Interviewer: A tyrosine sits amid the charged and oily side chains of this site, on an HTH rpiR-type domain-containing protein. The target sequence is: MFLKNLKQHYDRLSVNEQEVIDYLMRQKEIESLTLKTISNELFISSSTVIRACKKLGYQTYNELRYDLRLSKELKKIKPS

The starting design, a 90-residue minibinder, is: HPSEEDRREIRRLRRLQRFFNKLMDIAFDAMDAAQERVDELEERKEAGEASEEEEKELEALRYLIAFLTTFALQAFYNYRDALQRAQRLQ

Computed backbone of the complex, before any changes:
Amino acid sequence: MFLKNLKQHYDRLSVNEQEVIDYLMRQKEIESLTLKTISNELFISSSTVIRACKKLGYQTYNELRYDLRLSKELKKIKPS
Amino acid sequence: HPSEEDRREIRRLRRLQRFFNKLMDIAFDAMDAAQERVDELEERKEAGEASEEEEKELEALRYLIAFLTTFALQAFYNYRDALQRAQRLQ
């Protein structure tokens, strides 16, 4: 679960790596965001984005994006 | 090297970090328990074995998980604020 990985590993991120994760958490929609778009938006290298993912326990950015999307969906209450 | 005043503020921020960290643990434990029950009820529903009361329970548990997710996220934001403030003092 993204929030558990976040809690366990956030304090090990560099300032730039924290900025990457904070940016992704703020986004309403993340499916269109790639390593390149994140890197360009934040003026942060793609390798820094990759390191942030790995420090959070993901092998790839796509793994992180999938888990983060699930976390964002959990906040959406769906009453019948 | 930090001043005496900075060291006191760092200790205060570390106490806040521990407090919000514990709130996240409490939320995660509650979410895990709720999810286990949701999984049981979803399996029963898929088998056509869920009562009306069990379907209402399933809906209530989904609301609870949404609340706990939001609660854990707010606790994380407070944890992050304390962490980043302490980092700036070092």
């Amino acid at each position: 679960m993204f929030l558990k990985n976040l809690k366990q590993h956030y304090d090990r991120l560099s300032v730039n790596e924290q900025e990457v994760i904070d940016y992704l958490m703020r986004q309403k929609e993340i499916e269109s965001l790639t390593l390149k778009t994140i890197s360009n938006e934040l003026f942060i290298s793609s390798s820094t984005v990759i390191r942030a993912c790995k420090k959070l326990g993901y092998q790839t950015y796509n793994e992180l994006r999938y888990d983060l999307r699930l976390s964002k969906e959990l906040k959406k209450i769906k009453p019948s | 090297h930090p001043s005496e005043e900075d060291r006191r503020e760092i200790r205060r921020l570390r106490r806040l970090q521990r407090f919000f960290n514990k709130l996240m643990d409490i939320a995660f434990d509650a979410m895990d328990a709720a999810q286990e029950r949701v999984d049981e009820l979803e399996e029963r529903k898929e088998a056509g074995e869920a009562s009306e009361e069990e379907e209402k329970e399933l809906e209530a548990l989904r609301y609870l998980i949404a609340f706990l997710t939001t609660f854990a996220l707010q606790a994380f934001y407070n944890y992050r604020d304390a962490l980043q403030r302490a980092q700036r003092l070092q």

How do they meet?

Designer: That tyrosine is the target's Tyr10, and the binder's second helix lies against it, also reaching target Leu74 and Lys75. The first helix covers the target from Met1 to Lys7. These structures and all effects on binding come from prediction, so they are presumably fair guesses, but none is a measurement.

Interviewer: The first step is Y63W. What does it do?

Designer: The binder's Tyr63, in the second helix, rests on target Ile77 and Pro79. With tryptophan, predicted affinity is about the same. The larger ring meets target Lys78 and Pro79 instead, apparently an even trade, so tyrosine stays.

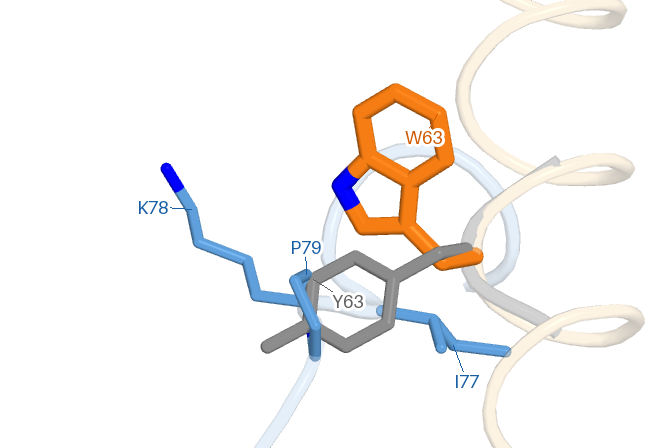
Y63W near target Ile77, Lys78 and Pro79, with the old side chain gray, the new one orange and target residues blue. These views use one predicted model apiece and draw its polar contacts as dashes; the text counts only contacts that most of the models share.

Interviewer: What about M24Y, in the first helix?

Designer: Met24 lies against target Lys7. The change is predicted to diminish binding sharply. Tyrosine keeps that contact and hydrogen-bonds to the backbone of target Leu3, while binder Tyr63 picks up target Lys78. But binder Phe28 loses target Leu3, and the links from binder Asp32 to target Lys4 and binder Gln84 to target Gln18 vanish. The rigid ring may shift the whole fit.

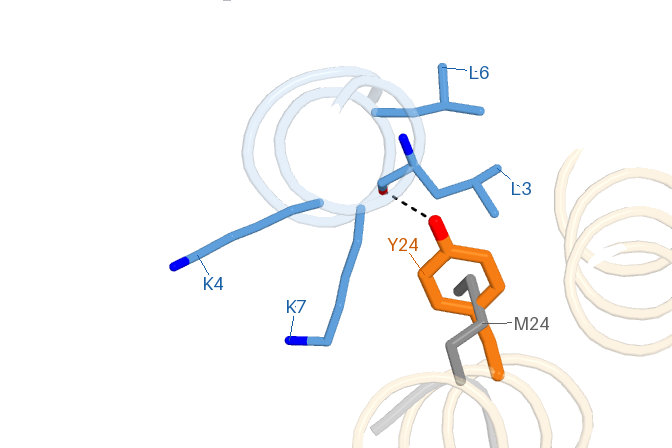
M24Y beside target Leu3, Lys4, Leu6 and Lys7.

Interviewer: And Y63M?

Designer: This again replaces the ring on target Ile77 and Pro79, and predicted binding hardly moves. Methionine touches only Pro79, suggesting that this edge of the interface needs no aromatic ring. The change is not kept.

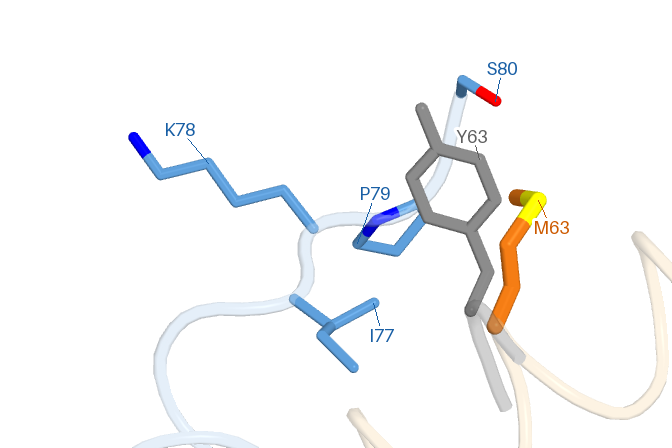
Y63M with target Ile77 through Ser80.

Interviewer: How do E59G, I65L and F76K fare together?

Designer: All are in the second helix. Glu59 has no stable partner, Ile65 grazes target Leu74, and Phe76 nestles against target Leu6, Tyr10 and Met25. Predicted affinity is far lower, and no reliable binding arrangement emerges. A charge in that oily patch is a plausible cause, though glycine can also loosen a helix.

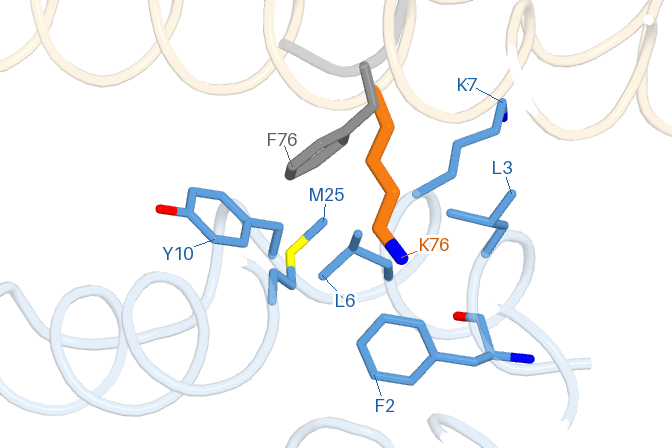
F76K overlaid on the earlier design's pose, among target Leu6, Tyr10 and Met25.

Interviewer: Next come A66P, R80M and Q87H.

Designer: Ala66 lightly touches target Leu74, Lys75 and Ile77, and Gln87 brushes target Gln18. Arg80 lies on target Tyr10 and forms a salt bridge with target Asp22. The set is predicted to diminish binding greatly, leaving the binder's placement uncertain. Proline disrupts helices and methionine cannot make a salt bridge, so either could be responsible.

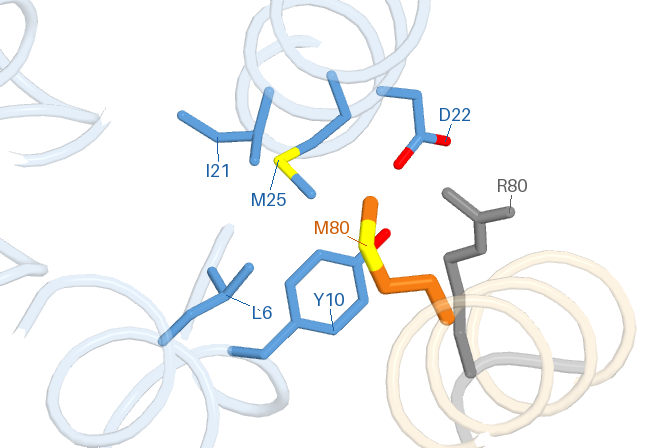
R80M near target Tyr10, Asp22 and Met25.

Interviewer: What happens with L73P, Y79F and Q87D?

Designer: Leu73 leans on target Lys75, while Tyr79 and Gln87 just reach target Asp11 and Gln18, respectively. Predicted affinity drops steeply, with no dependable complex to inspect. I suspect the mid-helix proline, which lacks the backbone hydrogen a helix needs, but the changes cannot be separated.

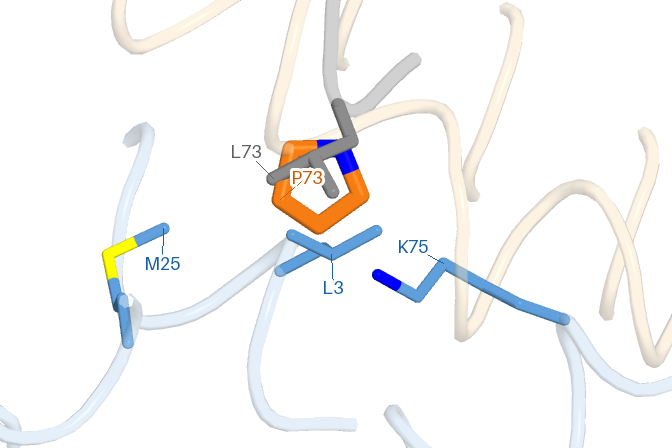
L73P overlaid on the earlier design's pose, beside target Leu3, Met25 and Lys75.

Interviewer: And E59D alone?

Designer: Glu59 makes no lasting contact with the target, and shortening it leaves predicted affinity essentially unchanged. Aspartate finds no partner either, which probably explains it. We keep glutamate.

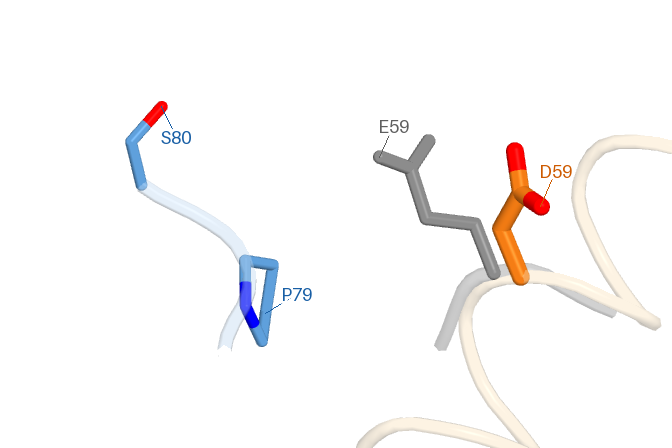
E59D with target Pro79 and Ser80.

Interviewer: Take Y63A, T70Y and F76L.

Designer: Tyr63 covers target Ile77 and Pro79, Thr70 skims target Lys75, and Phe76 fills the patch of target Leu6, Tyr10 and Met25. Together the changes are predicted to diminish binding severely, and the docking becomes unclear. Leucine may underfill the patch, although lost bulk at 63 or added bulk at 70 could contribute.

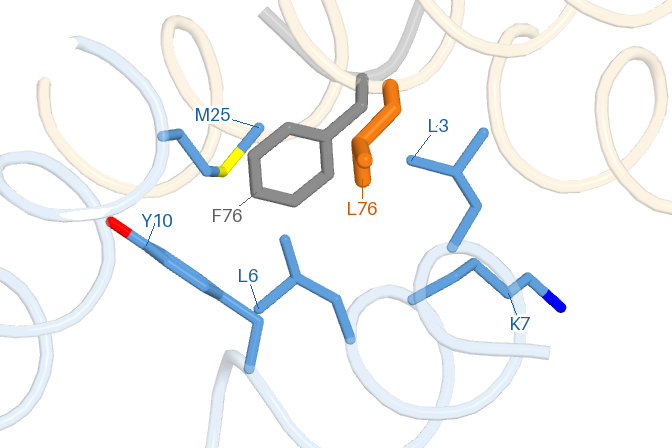
F76L among target Leu3, Leu6, Lys7, Tyr10 and Met25.

Interviewer: What if F76L comes with Y63W and A66Q?

Designer: Phe76 and Tyr63 start with those same partners, and Ala66 sits at the fringe of target Leu74, Lys75 and Ile77. Predicted affinity is much lower, without a trustworthy placement. Since Y63W is neutral alone, suspicion falls on leucine at 76 or crowding by glutamine at 66.

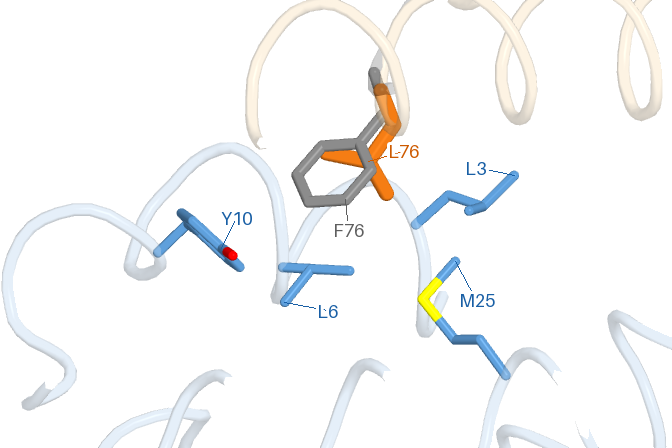
F76L facing target Leu3, Leu6, Tyr10 and Met25.

Interviewer: Back in the first helix, what does N21F do?

Designer: Asn21 hydrogen-bonds to target Lys7. The swap makes no real difference to predicted binding. Phenylalanine lies against that lysine instead, and binder Asp25 also settles against it. Lysine has an oily stem beneath its charge, so packing may compensate for the lost bond. Asparagine stays.

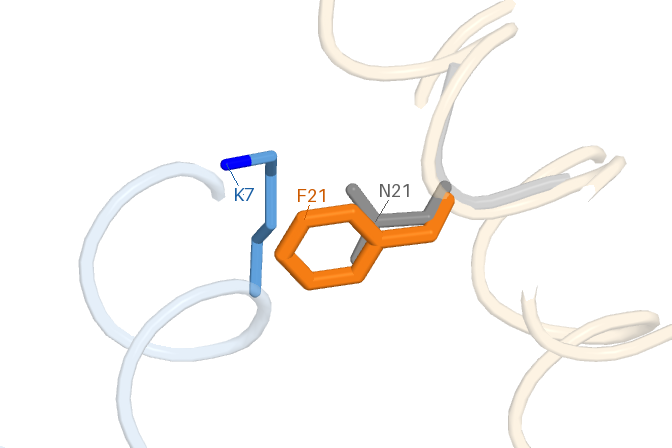
N21F beside target Lys7.

Interviewer: And F76Y?

Designer: This adds just a hydroxyl to the ring touching target Leu6, Tyr10 and Met25. Predicted affinity is far lower, and the binder has no well-defined position. Here the change stands alone, so the patch seems to lack room or a suitable partner for the hydroxyl. A snug, nonpolar fit would also agree with the lysine and leucine variants.

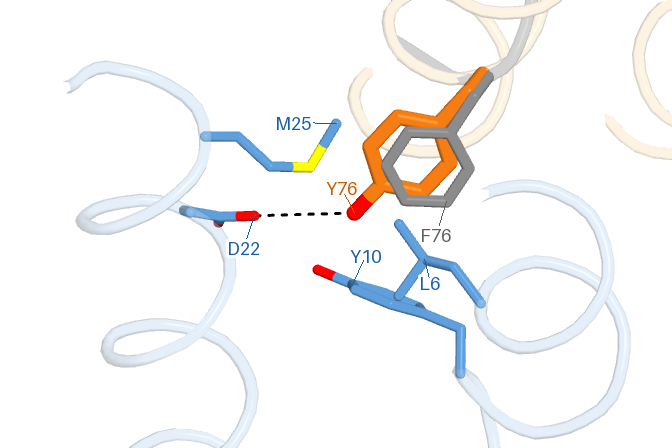
F76Y near target Leu6, Tyr10, Asp22 and Met25.

Interviewer: How about D25L, Y63W and A72K?

Designer: Asp25 forms a salt bridge with target Lys7, Tyr63 meets target Ile77 and Pro79, and Ala72 grazes target Leu3. This step is predicted to diminish binding heavily, and yields no convincing complex. It removes a favorable charge pair and puts a long, charged side chain near a leucine, and either might do the damage.

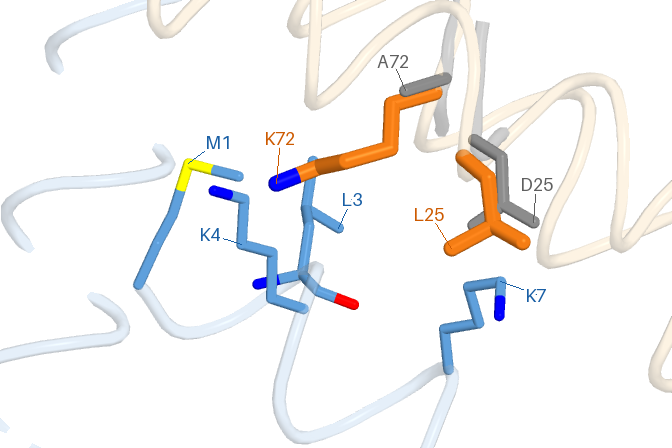
A72K and D25L overlaid on the earlier design's pose, with target Met1, Leu3, Lys4 and Lys7.

Interviewer: What does L83I do?

Designer: Leu83, in the second helix, contacts target Tyr10 and Asp11. With its isomer, predicted affinity is lower. Isoleucine keeps Asp11 but loses Tyr10, and binder Gln84 loses its hydrogen bond to target Gln18, although binder Phe76 gains target Leu3. Branching close to the backbone probably leaves less reach toward the tyrosine.

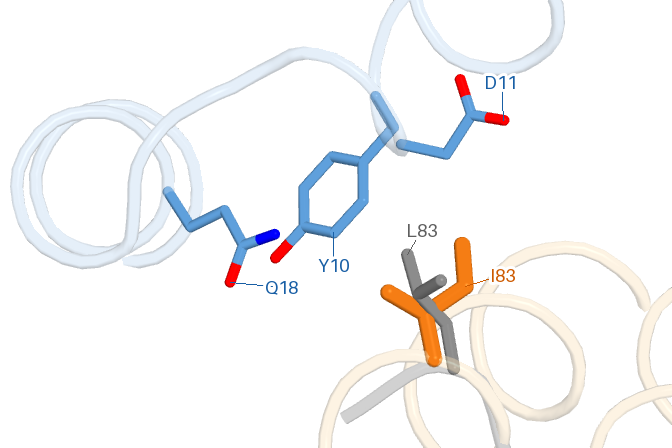
L83I beside target Tyr10, Asp11 and Gln18.

Interviewer: Now M24F, D25N and Y77F.

Designer: Met24 and Asp25 hold target Lys7 by packing and charge, respectively, and Tyr77 brushes target Met25. The predicted loss of affinity is large, and the binder's position is unresolved. A ring at 24 recalls M24Y, but neutralizing Asp25 could matter as much.

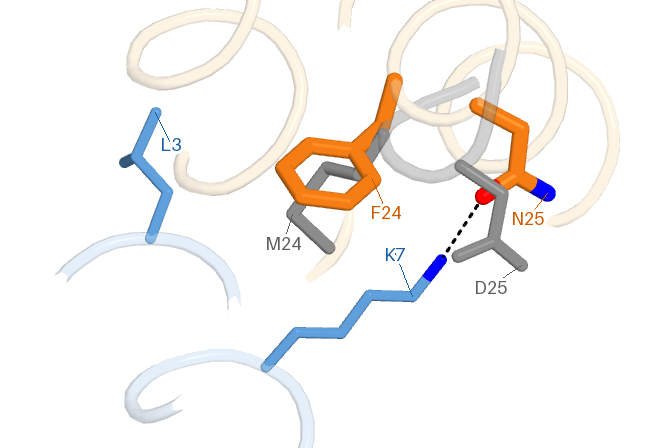
M24F and D25N near target Leu3 and Lys7.

Interviewer: And R80F by itself?

Designer: Arg80 lies along target Tyr10 and pairs with target Asp22. Replacing it is predicted to diminish binding drastically, with no credible arrangement remaining. Phenylalanine, like the earlier methionine, offers packing without charge, so the salt bridge is probably important.

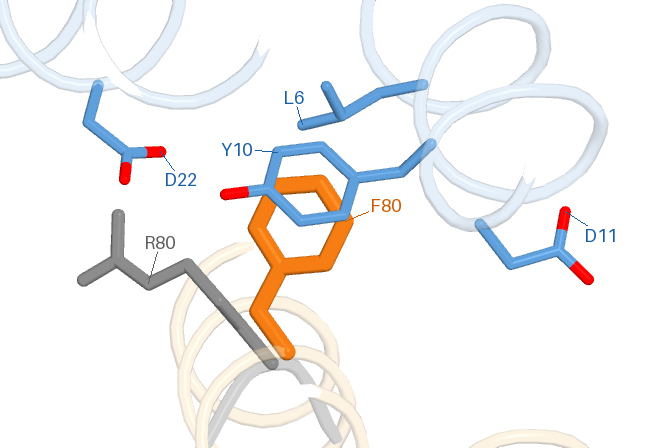
R80F overlaid on the earlier design's pose, with target Leu6, Tyr10, Asp11 and Asp22.

Interviewer: What comes of N21M, M24F and D25E?

Designer: The original residues all engage target Lys7, through a hydrogen bond, packing and a salt bridge, respectively. Predicted affinity is much lower, and the docking is uncertain. Keeping a negative charge at 25 is evidently not enough. The ring at 24 is again a suspect, as is glutamate's extra length.

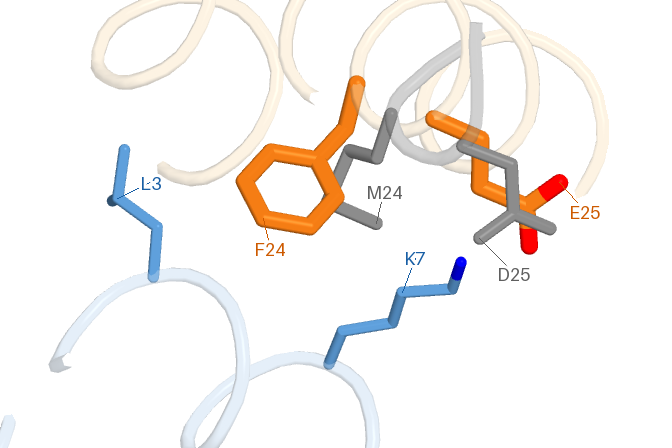
M24F and D25E beside target Leu3 and Lys7.

Interviewer: What about F28R?

Designer: Phe28, in the first helix, spreads across target Met1, Leu3, Lys4 and Lys7. Arginine is predicted to diminish binding greatly, and no settled complex appears. It likely gives up broad nonpolar packing while bringing positive charge close to the lysines. The starting sequence is still the best design so far.

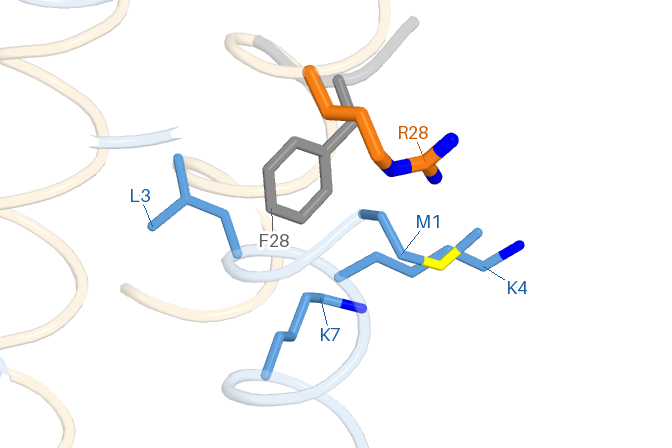
F28R among target Met1, Leu3, Lys4 and Lys7.

Interviewer: And Q35F?

Designer: Gln35, farther along the first helix, has no consistent target partner. This change is predicted to boost binding. Phenylalanine reaches target Leu74, probably extending the oily interface from a previously idle position. It is carried forward in the best design so far.

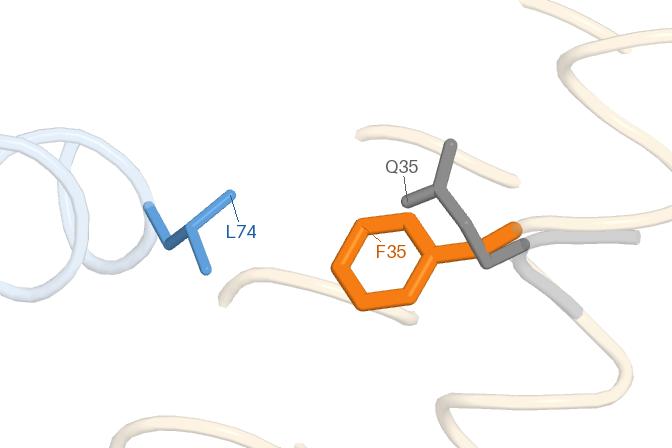
Q35F beside target Leu74.

Interviewer: On that background, what do L73E, Y79W and L83F do?

Designer: Leu73 rests on target Lys75, Tyr79 skims target Asp11, and Leu83 touches target Tyr10 and Asp11. Predicted affinity is higher than for the best design so far, and all three are kept. Glu73 retains contact with target Lys75, adds a salt bridge to it and reaches target Leu3. Trp79 and Phe83 both lie against target Tyr10 and Asp11. Binder Gln87 gains a hydrogen bond to target Gln18, while binder Asn21 loses its bond to target Lys7. Charge pairing and fuller coverage of the tyrosine may both help, but no single change can claim the credit.

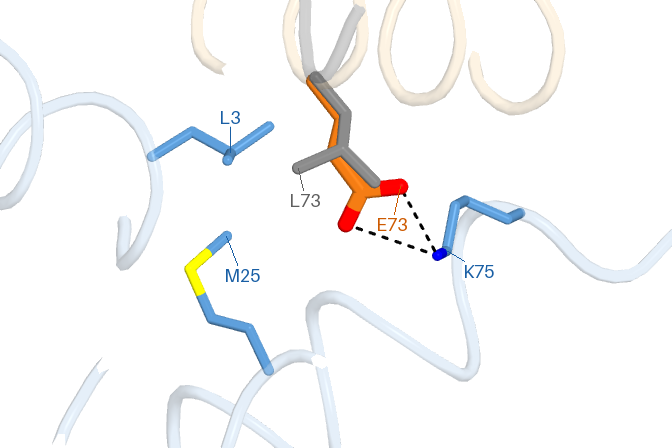
L73E with target Leu3, Met25 and Lys75.

Interviewer: Which design is best overall?

Designer: The one carrying Q35F, L73E, Y79W and L83F, with higher predicted affinity than the start and a confidently modelled interface. Its sequence is: HPSEEDRREIRRLRRLQRFFNKLMDIAFDAMDAAFERVDELEERKEAGEASEEEEKELEALRYLIAFLTTFAEQAFYNWRDAFQRAQRLQ

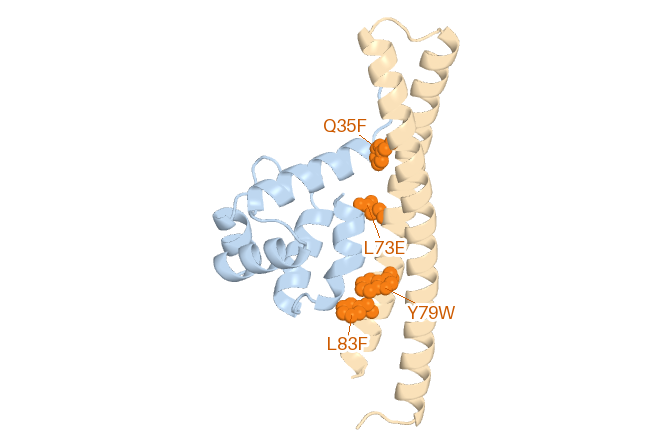
The whole final complex, with the target pale blue, the binder pale orange and side chains that differ from the start as orange spheres.

Interviewer: So what does this target want from a binder?

Designer: The predictions favor phenylalanine at binder position 76, against target Leu6, Tyr10 and Met25, and at 28, across target Met1, Leu3, Lys4 and Lys7. They favor arginine at 80 for target Asp22, and flexible methionine at 24 beside target Lys7. The best design also matches the target's lysines with acids: binder Asp25 to Lys7, Asp32 to Lys4 and Glu73 to Lys75.

Around that core, they favor phenylalanine at 35 to reach target Leu74 and, as a set with Glu73, large rings at 79 and 83 over target Tyr10. Binder positions 21, 59 and 63 tolerate the single swaps tried, with no predicted gain.

They argue against tyrosine at 24 or 76, arginine at 28, isoleucine at 83 and losing the charge at 80. Prolines in the second helix and replacements for Asp25 also look risky, though that evidence comes only from combined changes.